# Nanobody variants against a Nocardia SMI1/KNR4 family protein

The starting design is a 113-residue nanobody (VHH) that lies across strands and neighbouring loops of a Nocardia SMI1/KNR4 family protein. All structures and binding effects described here are computed, not measured.

Target: MSRESADARQDELFRLIWDAMVEAAPPDWLRLDLMYMSVGDATELTLWGAWHEPELRSLDVPEPVELALQELRSTMYKPGEGTWFAARFYLTAPRQEFVIFDFDNDPAFENPIDPSEWRRDIALYPRDPQFVQKWLRELLT

Starting nanobody: QVQLQESGGGLVQPGGSLRLSCAASGTRRGLLYAGWYRQAPGKERELVASIFGIGPTYYAESVEGRFTISRDNVKNTLYLQMNSLKPEDTAMYYCRDIQRDSWGQGTQVTVSS

Computed backbone of the complex, before any changes:
Amino acid sequence: MSRESADARQDELFRLIWDAMVEAAPPDWLRLDLMYMSVGDATELTLWGAWHEPELRSLDVPEPVELALQELRSTMYKPGEGTWFAARFYLTAPRQEFVIFDFDNDPAFENPIDPSEWRRDIALYPRDPQFVQKWLRELLT
Amino acid sequence: QVQLQESGGGLVQPGGSLRLSCAASGTRRGLLYAGWYRQAPGKERELVASIFGIGPTYYAESVEGRFTISRDNVKNTLYLQMNSLKPEDTAMYYCRDIQRDSWGQGTQVTVSS
């Protein structure tokens, strides 16, 4: 670590997540889709795989993946601007990697979460008023 | 519970086009893995096209190059664009939320001269 930048740690976390997704999937997958949402202590995390269509399977997410996602979320915090609420990791065979982070939109947890989770999250990752969207402001009040 | 409603079916001549829509409600995250299925009289329901995450994952050989599945995340709507329609495409078309295993009621497509 002493010879590596902070960017190197993020690269390491990305590698851990991608590699673990592949390792979790039985062979011959065509596409893997990991979705993670985090606000305060509330999380939703899924991993789905598709094989020779139309086969679809829900896969168990290895524990190191959620820990890596939690760390990645904290490293991507920008003071006054916040961090992302949702991340989507896509793998297309053989190894095309694509990730999306959503900093601004309501992550729309499938199970509604306690408003206190939003207040807790904003206390950990503060946002200046111009980075607080109307939907988020409504949740905080 | 996710509710799906198809529309856009109808009667069309061979070579014509139709666009099917499937509006999803009752979900905060929308349709993550979804597909169009069809069932002709006396036949089993078959997968026509599916979309997973970023883009399409499957097309049946009989429709490849003619049909396009797509999704509008703002409208929470799944589409099937059907071009160069053939009499063999005549069927009831169903939208399915594959992740949640929920089905729409279907929309009829009839391709006839």

Numbering runs sequentially along each chain rather than following an antibody scheme. The binder's CDR1 meets target M35, M37 and the loop around E110. CDR2 covers target R31, D33, W48 and Y90, while CDR3 reaches target W48, L56 and E110. Each mutant is compared with the reference, the best design so far, which is initially the starting nanobody.

## R29→Y

With R29→Y in CDR1, the modelled interface deteriorates sharply. The arginine packs against target M35, M37 and E110 and forms a salt bridge with E44. The mutant cannot be placed reliably, perhaps because a rigid, neutral ring replaces a flexible cation near acidic residues.

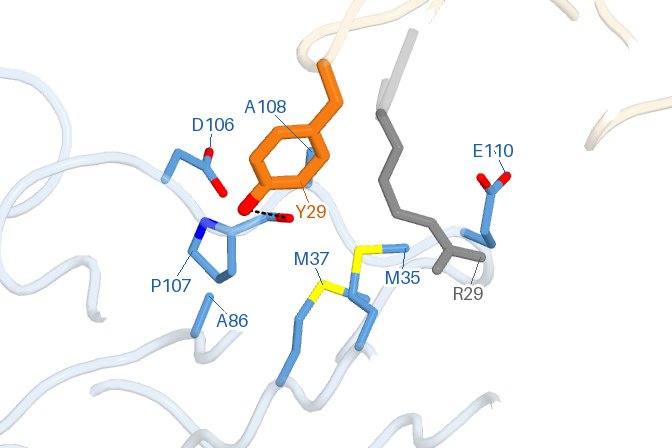
R29→Y near target M35, M37 and E110, with the old side chain gray, the new one orange and target residues blue. These views use one predicted model apiece and draw its polar contacts as dashes; a bond that most other predictions lack is treated as absent in the text.

## F52→L + G53→E

F52→L + G53→E in CDR2 is predicted to be harmful. Binder F52 rests on target R31, D33, W48 and L56, while G53 grazes D33, R88 and Y90. No dependable pose emerges; leucine may cover less surface, or glutamate may be repelled by target D33.

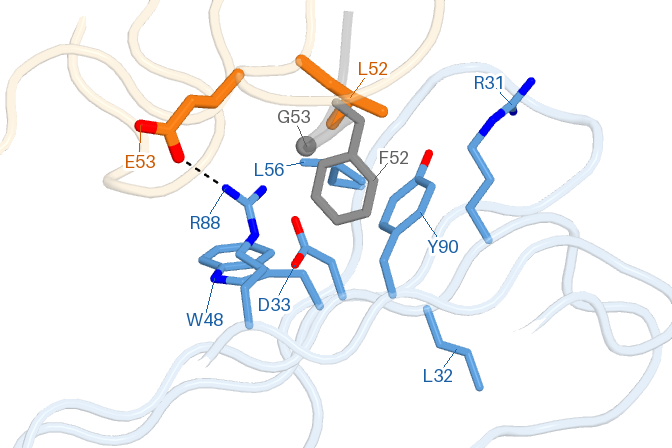
F52→L + G53→E with target R31, D33, W48 and R88.

## G55→R

G55→R is predicted to be harmful and leaves the pose uncertain. This CDR2 glycine only brushes target R31. Arginine would bring like charges together and could restrict a backbone shape that glycine allows.

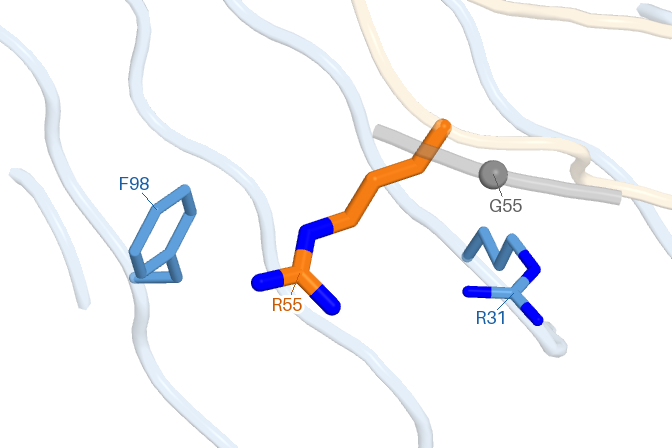
G55→R beside target R31 and F98.

## R29→S + I54→D

The modelled interface deteriorates with R29→S + I54→D, and no clear placement remains. Serine lacks the arginine's reach to target M35, M37 and E44. In CDR2, aspartate puts a charge where isoleucine lies against target Y90 and F98. Either could be responsible.

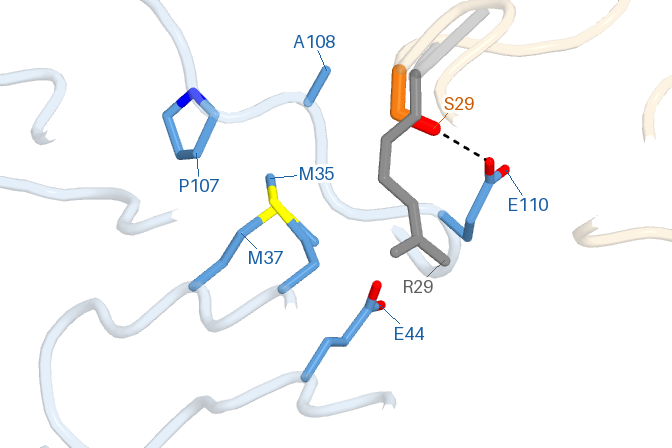
R29→S near target M35, M37 and E44.

## F52→P + G55→V

F52→P + G55→V is predicted to be harmful, with the binder's position unresolved. Proline removes the ring lying on target W48 and L56, and valine adds bulk near target R31. Both restrict the backbone and might distort CDR2.

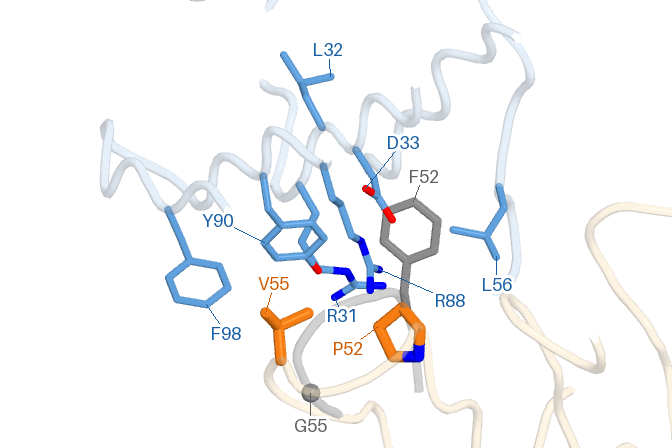
F52→P + G55→V with target R31, D33 and L56.

## I54→T + T57→Q

Under I54→T + T57→Q, the modelled interface deteriorates. Threonine offers target Y90 and F98 less nonpolar surface than isoleucine, and glutamine lengthens a CDR2 side chain that rests on target R31. Without a trustworthy pose, the cause stays open.

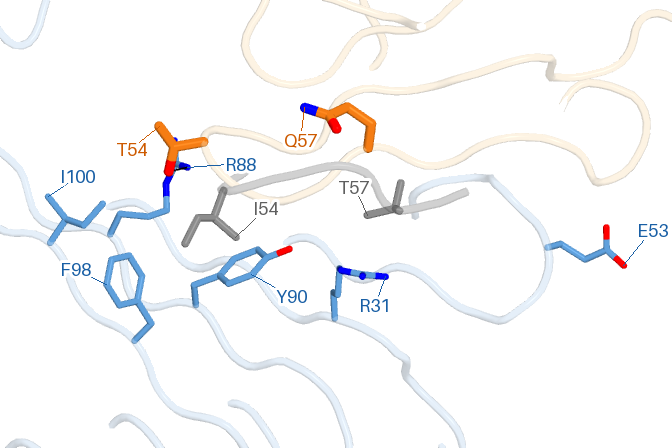
I54→T + T57→Q with target R31, Y90 and F98.

## G53→K + I54→V

G53→K + I54→V is predicted to be very harmful, and the mutant has no well-defined pose. Lysine may crowd the space beside target D33, R88 and Y90, while valine shortens the side chain touching target Y90 and F98.

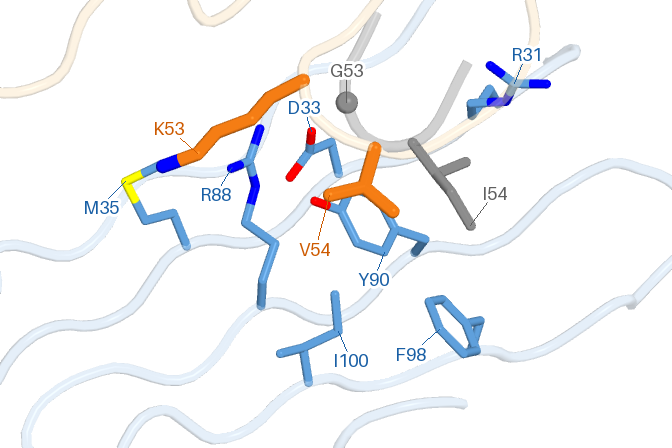
G53→K + I54→V laid onto the reference pose, near target D33, R88 and Y90.

## P56→E + Q99→K

With P56→E + Q99→K, the modelled interface improves greatly. In CDR2, proline only skims target R31, whereas glutamate forms a salt bridge with it and both packs against and hydrogen-bonds to target Y90. In CDR3, lysine keeps glutamine's contact with target W48 and adds L56.

The pose also shifts. The binder's G53 backbone hydrogen-bonds to target R88 and binder I98 reaches target P54, while binder F52 leaves target D33, W48 and L56. Charge pairing plausibly helps, but neither change is isolated. Both enter the reference.

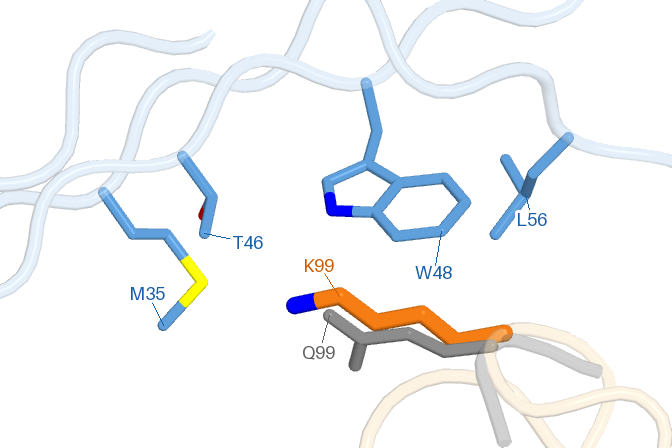
Q99→K with target W48 and L56.

## R29→S

On its own, R29→S is predicted to be harmful. Serine hydrogen-bonds to target E110 but gives up the packing on M35 and M37 and the salt bridge with E44. Binder R28 also loses its backbone hydrogen bond to target E110. A short polar group apparently cannot replace a long cation.

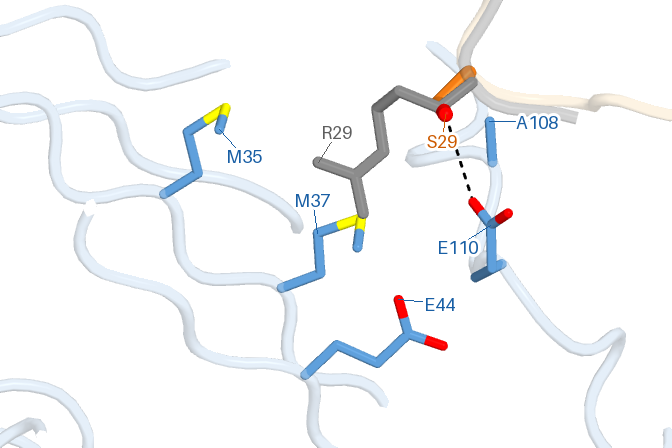
R29→S with target M35, M37, E44 and E110.

## R28→D + R100→D

The modelled interface deteriorates severely with R28→D + R100→D. In the reference, R28 of CDR1 forms a salt bridge with target D106 and contacts A108, F109 and E110; R100 of CDR3 pairs with target E110. The mutant finds no convincing pose, consistent with repulsion from this acidic loop.

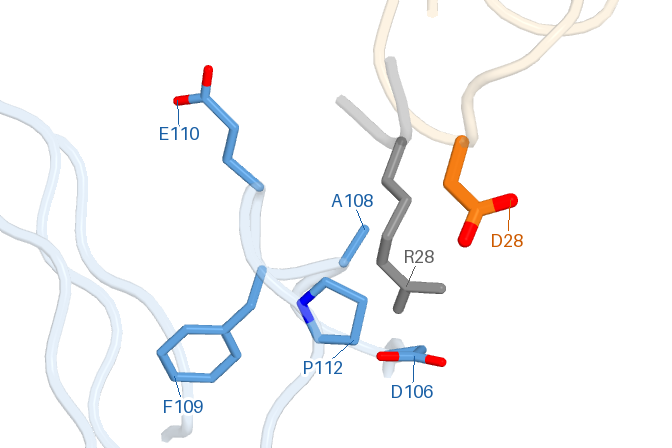
R28→D near target D106, A108 and E110.

## R28→F + R100→F

R28→F + R100→F is also predicted to be very harmful, again without a settled pose. Phenylalanines cannot form the salt bridges to target D106 and E110, so added repulsion is probably not needed to disrupt the site.

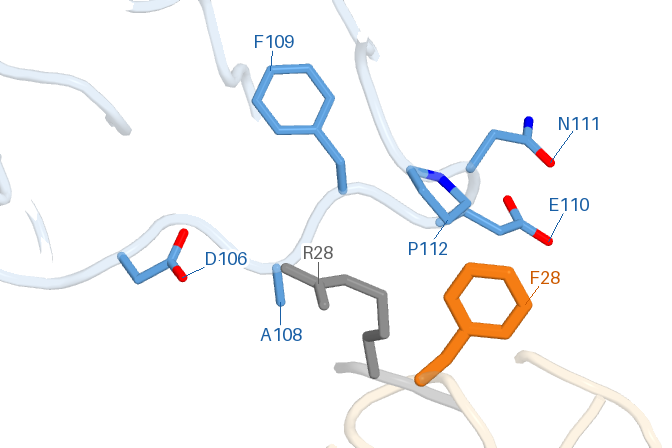
R28→F near target D106, F109 and E110.

## R28→Q + F52→W

For R28→Q + F52→W, the modelled interface deteriorates markedly and the placement becomes doubtful. Glutamine can hydrogen-bond but has no charge to pair with target D106. Tryptophan may be too large where phenylalanine meets target R31.

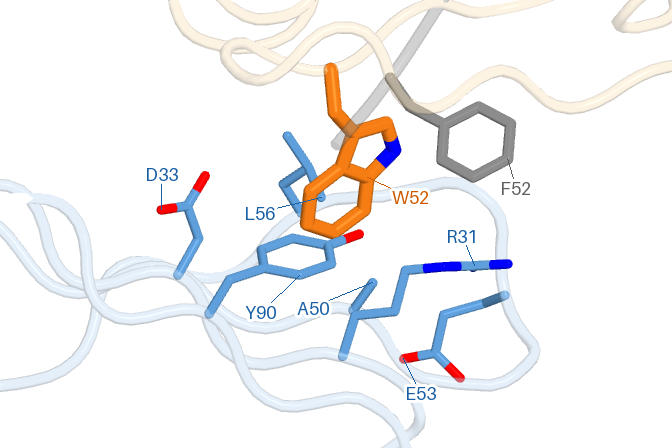
F52→W with target R31, D33 and L56.

## R100→H

R100→H is predicted to be helpful and is carried forward. Arginine's salt bridge with target E110 gives way to a glancing histidine contact, which does not explain the gain. The bridge appears dispensable, so the earlier paired losses may owe more to the binder's position 28.

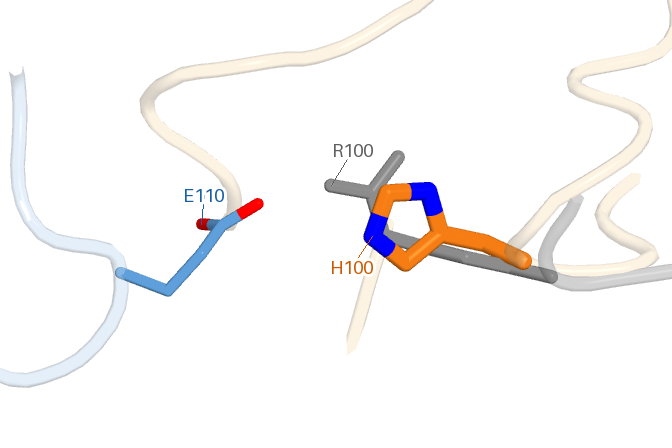
R100→H beside target E110.

## Y58→F + I98→F

The modelled interface improves with Y58→F + I98→F. In CDR2, tyrosine has no persistent contact, but phenylalanine lies against target L30, A50 and P54. In CDR3, the new ring keeps target L56 and trades P54 for W48. Both patches offer nonpolar surface suited to a ring.

Binder Y33 moves from target L56 to W48, and framework residues Y37 and L47 engage target E55. Binder T27 and the R28 backbone lose hydrogen bonds to target E110. The reference takes both changes.

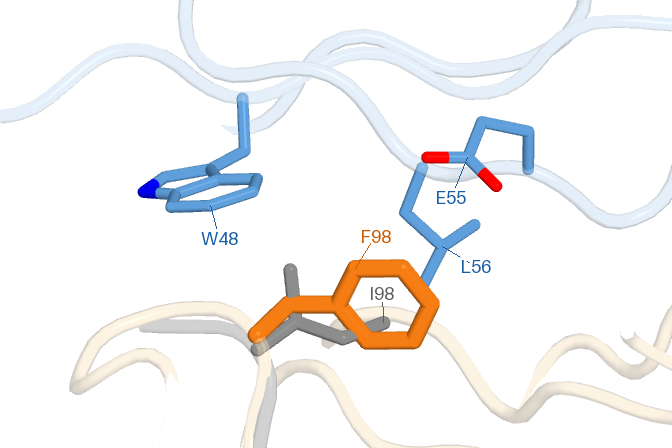
I98→F with target W48, E55 and L56, the old binder laid onto the new pose.

## S50→G + Y59→W

S50→G + Y59→W in CDR2 is predicted to be very harmful. Serine hydrogen-bonds to the backbone of target P54 and packs on P54 and L56; glycine makes no lasting contact. Tryptophan, like tyrosine, only grazes target P54. Binder Y37, L47 and R96 all release target E55, although hydrogen bonds to E110 return. Losing the serine is the likelier cause, but it is not tested alone.

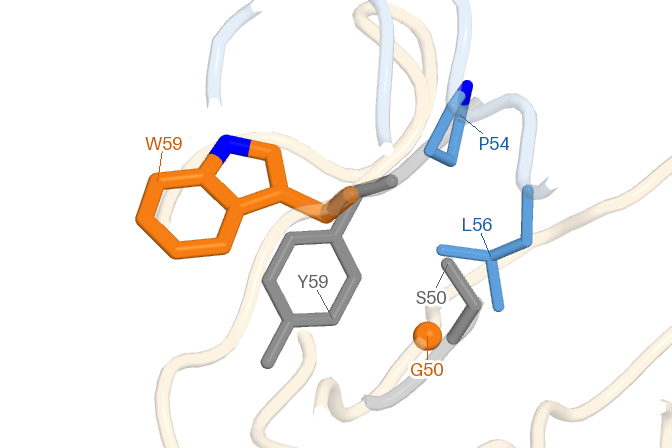
S50→G + Y59→W with target P54 and L56.

## F98→M

F98→M in the binder is predicted to be harmless but no better, and is not retained. Methionine still packs on target W48 and L56, suggesting that nonpolar bulk matters more than aromaticity. Binder Y37 and R96 lose their links to target E55, and binder I54 leaves target R88, at little apparent cost.

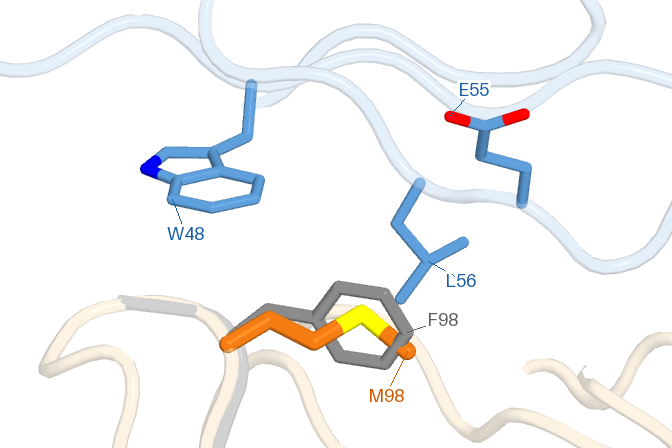
F98→M with target W48, E55 and L56.

## L32→Y + K99→I

L32→Y + K99→I leaves the modelled interface about level, so the reference stands. In CDR1, tyrosine rests on target M35 as leucine does. Isoleucine keeps target W48 but lacks the salt bridge that lysine now makes with E110. New hydrogen bonds from binder residues 27–29 to target E110 may compensate.

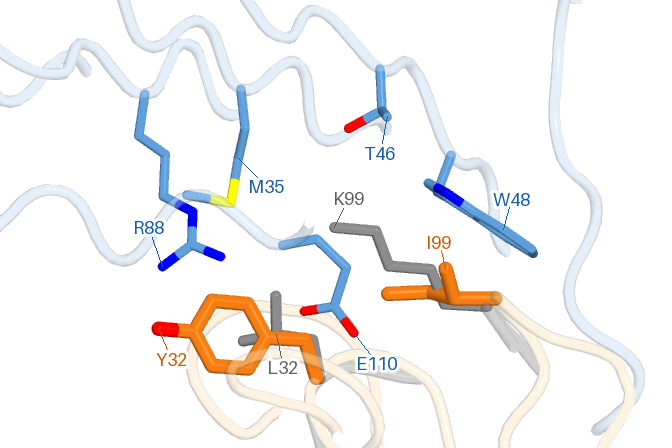
L32→Y + K99→I with target M35, W48 and E110.

## R29→K + F58→Y

R29→K + F58→Y is predicted to be neutral and is not adopted. Arginine here packs on target M37, A108 and E110; lysine touches M35 and M37 and hydrogen-bonds to the P107 backbone. Tyrosine keeps phenylalanine's contacts, hinting that the earlier gain owes more to I98→F. Binder I54 gains a backbone hydrogen bond to target Y90 but leaves R88, and binder F52 leaves target L32.

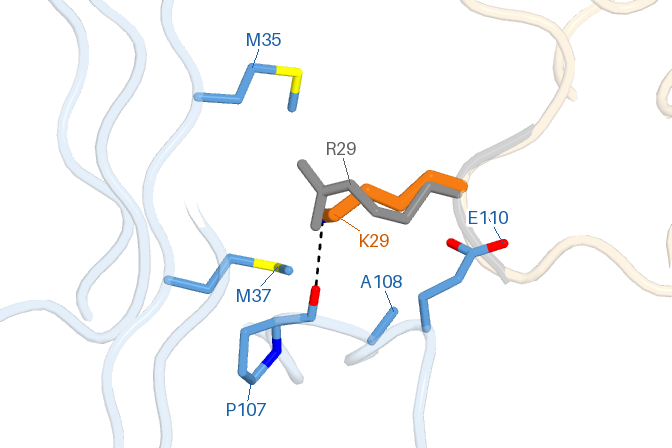
R29→K with target M35, M37 and P107.

## P56→E + Y58→F + I98→F + Q99→K + R100→H

These changes together give the best design overall. Its interface is modelled with confidence and is predicted to be far better than the starting one.

Final nanobody: QVQLQESGGGLVQPGGSLRLSCAASGTRRGLLYAGWYRQAPGKERELVASIFGIGETFYAESVEGRFTISRDNVKNTLYLQMNSLKPEDTAMYYCRDFKHDSWGQGTQVTVSS

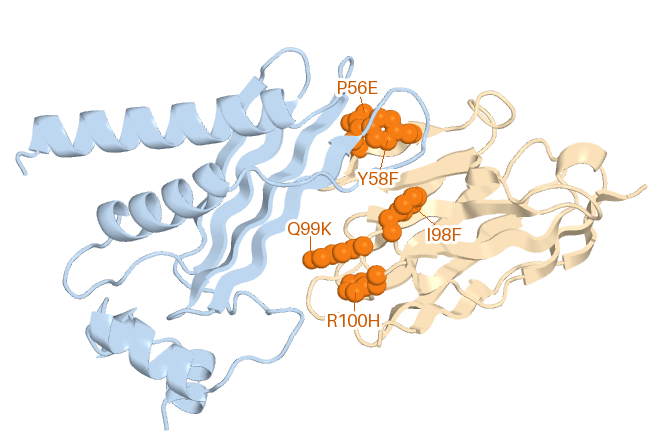
The final complex, target pale blue and binder pale orange, with side chains that differ from the start as orange spheres.

## What the target asks of a binder

At the target's acidic D106–E110 loop, the predictions favor binder R28 and a long, flexible cation at 29. Histidine is preferred to arginine at binder position 100, so not every salt bridge is worth keeping.

Across the strands, they favor binder F52, which in the final model spans target R31, D33, W48, L56 and Y90, with nonpolar I54 against target Y90 and acidic E56 opposite target R31. Target W48 and L56 suit phenylalanine or methionine at binder 98, and W48 accepts lysine or isoleucine at 99. Around target P54, the models favor the hydroxyl of binder S50 and an aromatic ring at 58.

The predictions argue against serine or tyrosine at binder 29 and arginine at 55. They also disfavor replacing binder R28, S50, F52, G53 or I54, although that evidence comes only from paired changes.